Biochemist: This site mixes greasy side chains with polar and charged ones across helices, loops and a little strand. How does a nanobody cover such a surface without stranding polar groups away from water? The target is a polysaccharide biosynthesis domain-containing protein from Trichinellida, and both chains are numbered sequentially, without an antibody scheme.

Target: MVEELSNEIEKLSEAFGNDMSIENAWAMTTYDNCQLHMDILSSCNPKYLRLSRCDDEIYNTFREQFPDLKVDVVDEFDLKTEEMKEKWRNFAEHFKDKVSDYNFGTLLRSDSDGVYDSANTFLVPKIQFLAIEIARNRENCNQKFCCS

Starting nanobody: EVQLVESGGGLVQPGGSLRLSCAASGFSLSDSYEIHWVRRAPGKGEELVAHIDTYDGSTYYADSVKGRFTISADISKNTAYLQMNSLRVEDTAVYYCARALIYDSGFFLLLWLSHWGQGTLVTVSS

Predicted structure:
């Protein structure tokens, strides 16, 4: 579990080049955020979990612009077609002044029933992570972790 | 030690009004916490009704109650309120107040409902 996530983080941190201190800082921060996310999902009812100061606006805008995008299992390749890249760029521009570090890279779980491990993670911008995970909370995709 | 105690529920006719209170103890509302009202009705599950940020006063209302319900807080009494006007039969539910905890991880701001009151029953019926 932890080793599998560490391997995925190391693969992604190679995008920072050969500066090992930057790679290490990003990897440690990302690992901590993934652990915190899993801890809170198991500790509370995700239906009432908020991930930002503007979750309502993020969710409403997300479903207005992506009414049919499934969030229970998200395929990385479906998010990265030319059409989807343009839609996500426009979405992110709405929030660039409302979400700090909105385009900073983090990990998203592909399957919301799974944990962060190398088979179930891929890199996304923070704003994309927020939109999808807020939708997962409100649309009952994260319920497996609470009360089990 | 943290406790939330709801009061003010009861039987009321359609079109009537009720004011619910949520008395907090073990923490101060002035300490930048959100108070939420959530209701549970048979067959409808749980619904977030309203919340207030007790630091900056910002509020949220579900569409089903906008214009009819008002959430407020009195810091000097450490109490939050839900004023419910123009009540309808579909407002019948057990109403809970809940405290939200906030943690800023540096990456995202986590807010979750950590402490709940016992609930107070509101029945709207002729």

Structural biologist: Every structure and effect on binding here is a prediction model's presumably reasonable guess, not a measurement.

Biochemist: What does Leu110Trp do in the binder's third antigen-binding loop, CDR3?

Structural biologist: It is predicted to strengthen binding and becomes the running best. The starting nanobody has no reliable placement, whereas Trp110 rests against the target's Leu36, His37, Ile40 and Leu51. The broad indole ring probably anchors the loop on this largely hydrophobic patch.

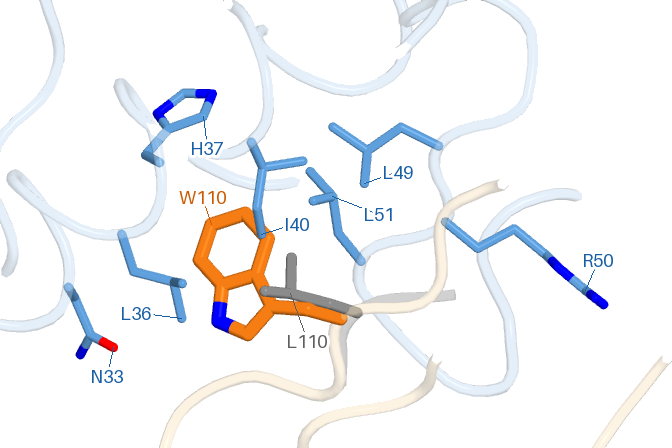
Leu110Trp, with the old side chain in gray, the new in orange, and target residues including Leu36, His37, Ile40 and Leu51 in blue. Throughout, dashed lines are the polar contacts of just the one model drawn; the text goes by what most predictions agree on, which may be fewer bonds.

Biochemist: And the same change further along CDR3, Leu113Trp?

Structural biologist: That variant is far inferior by the score, so Leu113 stays. Leucine lies against the target's Tyr48, but with tryptophan the model cannot place the binder confidently. The ring may be too bulky here.

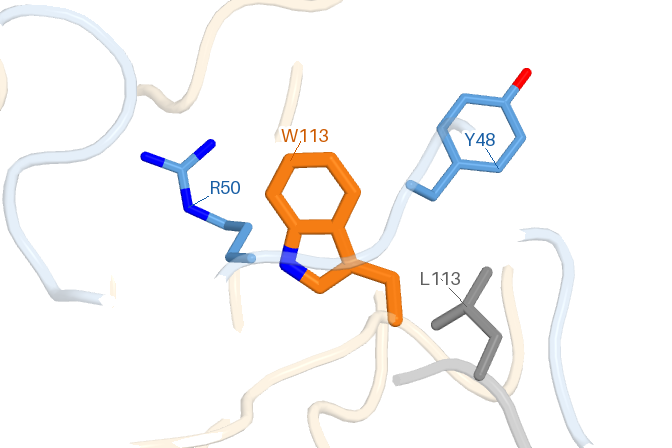
Leu113Trp beside target Tyr48 and Arg50.

Biochemist: How does Trp110Asn fare?

Structural biologist: It is expected to hurt badly and is dropped. The arrangement on target Leu36, His37, Ile40 and Leu51 gives way to an uncertain one. A short, polar amide presumably cannot replace the ring's hydrophobic surface.

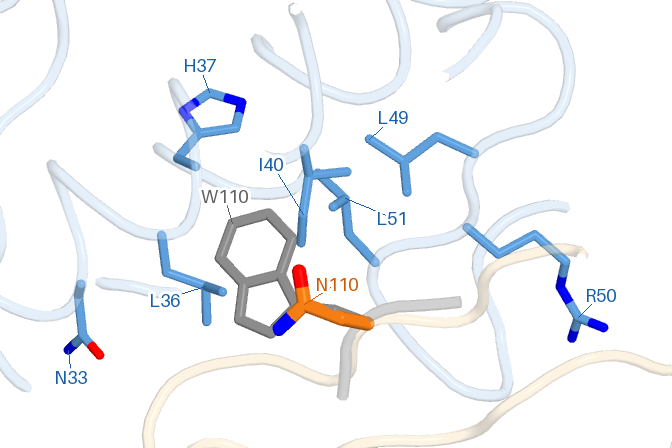
Trp110Asn among target Leu36, His37, Ile40 and Leu51.

Biochemist: What about Phe107Glu, also in CDR3?

Structural biologist: Predicted binding is about the same, and Phe107 remains. Its ring contacts the target's Phe104, Thr106 and Lys126, while glutamate hydrogen-bonds to target Asn33 and Thr106. Both make a backbone hydrogen bond to Lys126. The polar contacts seem to offset the lost packing.

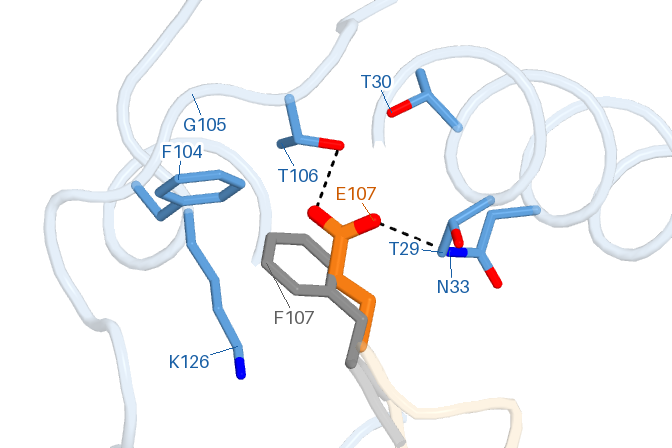
Phe107Glu with target Asn33, Phe104, Thr106 and Lys126.

Biochemist: What happens with Trp110Ala?

Structural biologist: By the model, it is less likely to bind, so tryptophan is kept. A methyl group can hardly span the patch from target Leu36 to Leu51, and again no dependable pose emerges. With leucine and asparagine also falling short, this position appears to need a large hydrophobic face.

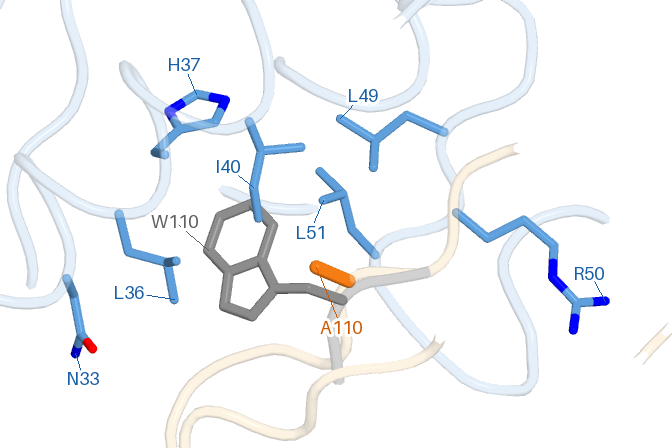
Trp110Ala near target Leu36, His37, Ile40 and Leu51.

Biochemist: And Leu113Met?

Structural biologist: It is about level by the score and is not adopted. Methionine meets target Tyr48 as leucine does, although the binder's framework Glu46 loses a backbone hydrogen bond to target Lys47. A flexible chain of similar volume seems tolerated.

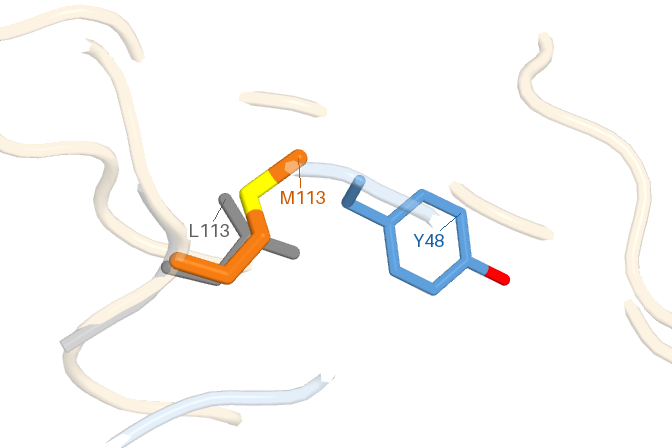
Leu113Met next to target Tyr48.

Biochemist: What does Ser105Leu do, earlier in CDR3?

Structural biologist: The change is predicted to weaken binding greatly, so serine stays. Ser105 hydrogen-bonds to Asn33 on a target helix, and with leucine the binder's placement becomes uncertain. Either the missing hydroxyl or the extra bulk could be responsible.

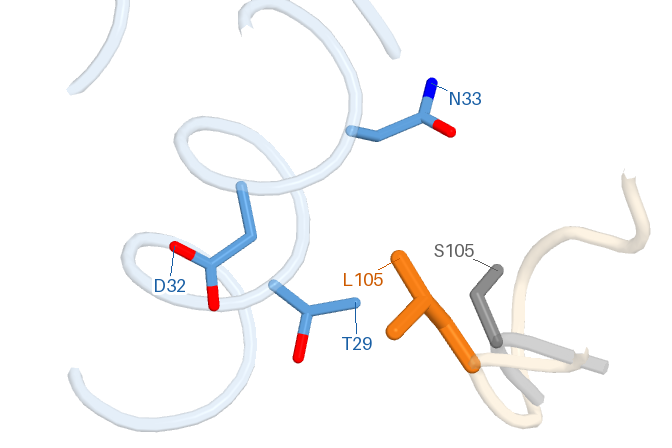
Ser105Leu with target Thr29, Asp32 and Asn33.

Biochemist: How about Leu111Gly in the same loop?

Structural biologist: It is expected to make little difference, and Leu111 is retained. Glycine gives up leucine's packing against target Arg50 but keeps the hydrogen bond between their backbones. That suggests the main chain does most of the work here.

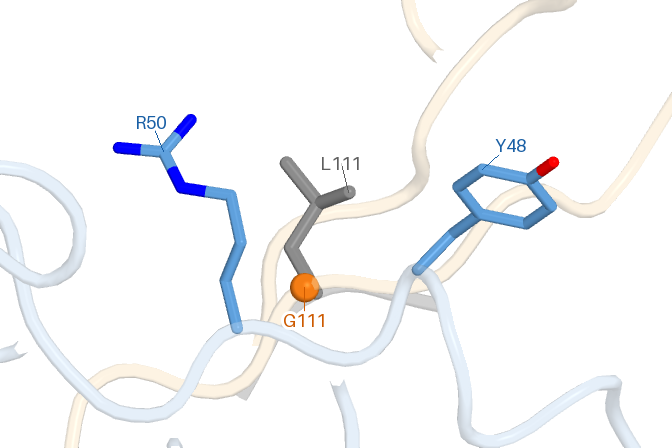
Leu111Gly beside target Tyr48 and Arg50.

Biochemist: What comes of Leu109Phe, also in CDR3?

Structural biologist: It is far superior by the score and joins Trp110 in the running best. Leucine touches target Ser52 and Arg53 and forms backbone-to-backbone hydrogen bonds with Leu51 and Ser52. Phenylalanine loses those bonds but lies against all three loop residues.

Other contacts shift too. Binder Asp104 gains a salt bridge to target Arg53, while binder Ser105 loses its bond to target Asn33. Binder Phe107 trades target Thr106 for Asp101, and binder Phe108 trades target Lys126 for Thr29. The ring may reseat CDR3, so the benefit need not be purely local.

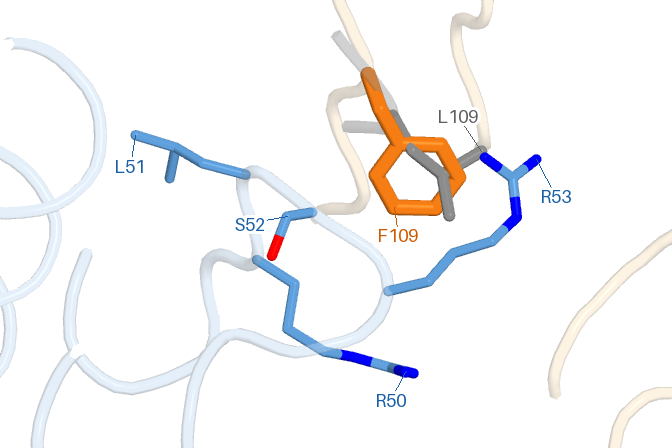
Leu109Phe with target Leu51, Ser52 and Arg53.

Biochemist: On that background, what does Leu111Ala do?

Structural biologist: The variant is about as likely to bind, by the model, and the running best stands. Alanine preserves both the backbone bond and the packing with target Arg50, again suggesting that leucine's length is dispensable.

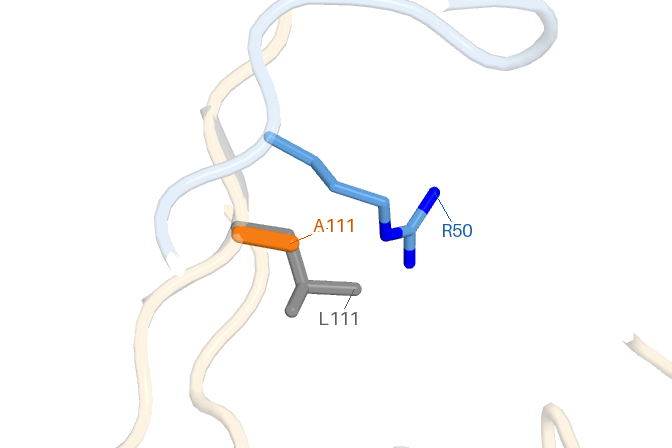
Leu111Ala next to target Arg50.

Biochemist: And Leu113Ile?

Structural biologist: This change is expected to help and is carried forward. Both isomers sit against target Tyr48, so the contacts do not explain the gain. Branching nearer the backbone might improve the fit or steady the loop.

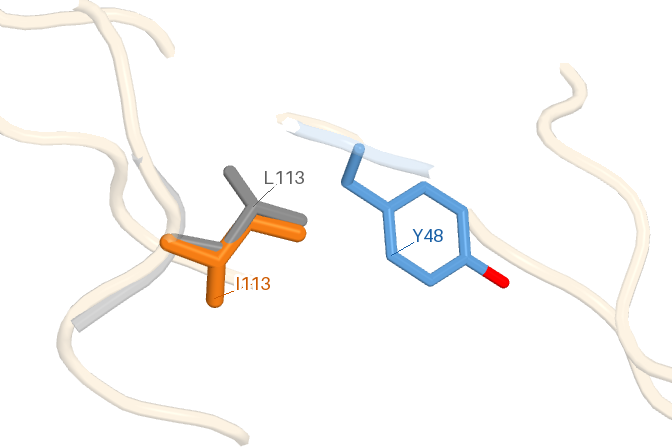
Leu113Ile beside target Tyr48.

Biochemist: How does Phe108Met in CDR3 compare?

Structural biologist: Predicted binding hardly moves, so Phe108 stays. Methionine keeps contact with target Asn33 and Thr106 and reaches Phe129 instead of Thr29. Binder Phe109 picks up target Arg50, but binder Trp110 loses the hydrogen bond and packing it has with Asn33 in the running best. The gains and losses may cancel.

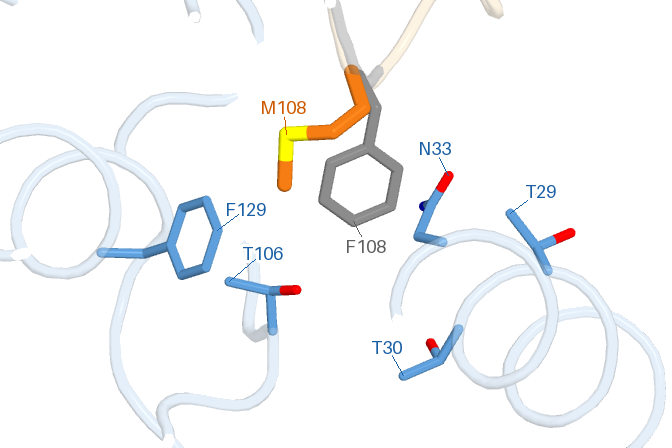
Phe108Met among target Thr29, Asn33, Thr106 and Phe129.

Biochemist: What about Phe109Tyr?

Structural biologist: The two are roughly tied by the score, and phenylalanine is kept. Tyrosine covers the same target residues, Leu51, Ser52 and Arg53, while binder Phe107 adds contact with target Thr29. The ring seems to be what matters, with the hydroxyl adding little.

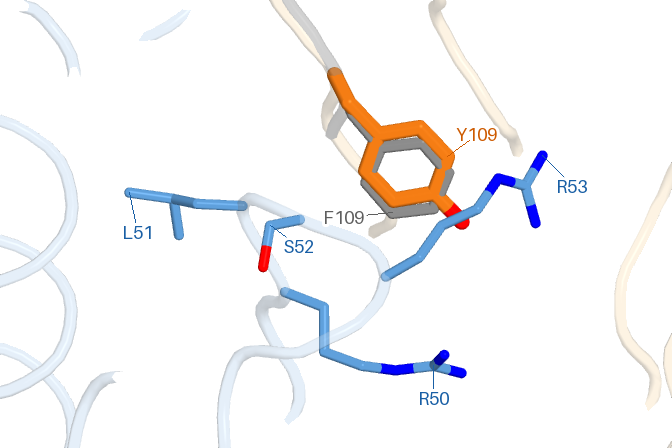
Phe109Tyr near target Leu51, Ser52 and Arg53.

Biochemist: What happens with Leu111Glu?

Structural biologist: It is predicted to weaken binding and is set aside. Glutamate retains leucine's backbone bond and packing with target Arg50 and even adds a salt bridge to it, so the contacts alone do not account for this. Perhaps stripping water from the carboxylate costs more than the ion pair returns.

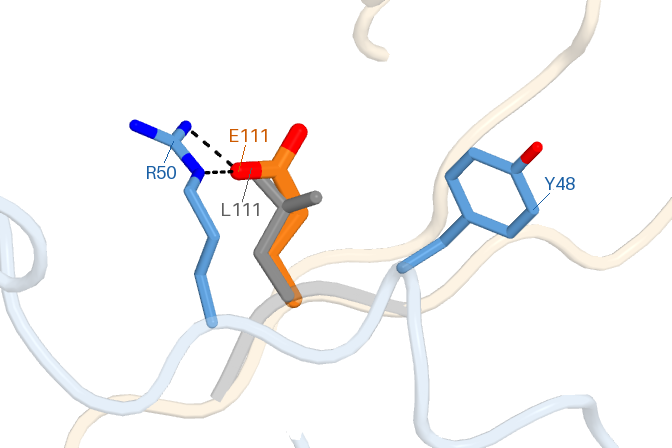
Leu111Glu with target Tyr48 and Arg50.

Biochemist: And at its CDR3 neighbor, Trp112Met?

Structural biologist: By the model, that variant is much less likely to bind, so Trp112 remains. Both side chains touch target Ile40 and Cys44, while binder Phe107 exchanges packing against target Lys126 for Thr29. These modest differences leave the size of the drop unexplained, though a thin, flexible chain may fill the space less well than indole.

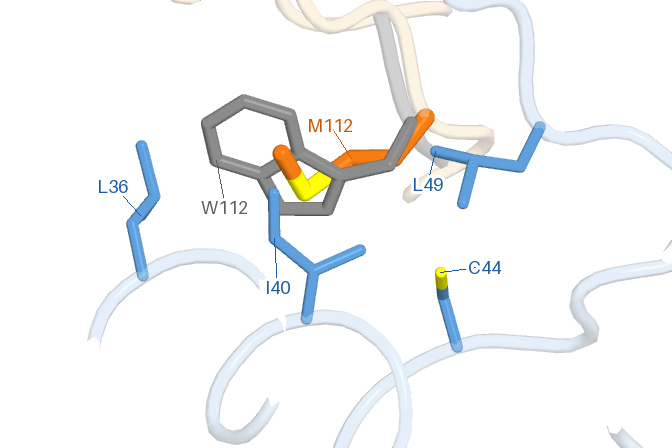
Trp112Met beside target Leu36, Ile40, Cys44 and Leu49.

Biochemist: Which variant ranks highest overall?

Structural biologist: Leu109Phe + Trp110, from Leu110Trp, together with Leu113Ile. This variant is far superior to the start by the score, and its interface is predicted with moderate confidence.

Its sequence: EVQLVESGGGLVQPGGSLRLSCAASGFSLSDSYEIHWVRRAPGKGEELVAHIDTYDGSTYYADSVKGRFTISADISKNTAYLQMNSLRVEDTAVYYCARALIYDSGFFFWLWISHWGQGTLVTVSS

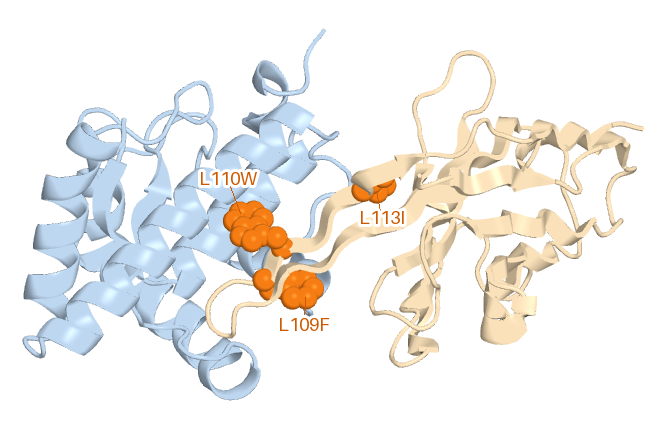
The whole final complex, with the target in pale blue, the binder in pale orange and the side chains changed by Leu109Phe + Leu110Trp + Leu113Ile as orange spheres.

Biochemist: So what does this target want from a binder?

Structural biologist: The predictions favor a CDR3 with large rings in particular places: Trp110 on the patch around target Leu36, Ile40 and Leu51, Trp112 against target Ile40 and Cys44, and phenylalanine or tyrosine at 109 along the target's Leu51 to Arg53 loop. At binder position 113 they favor a medium aliphatic chain, preferably isoleucine, which joins framework Val38, Leu48 and Trp116 around target Tyr48.

Binder Glu34 and Asp104 form modelled salt bridges with target Arg50 and Arg53, respectively, though no variant tests them. Elsewhere the binder has some latitude: 107 accepts glutamate, 108 accepts methionine, and 111 can shrink while its backbone holds target Arg50.

The changes expected to hurt, and so to avoid, are a smaller residue at 110, methionine at 112, tryptophan at 113, leucine in place of the small, polar Ser105, and glutamate at 111, however inviting the nearby arginine looks.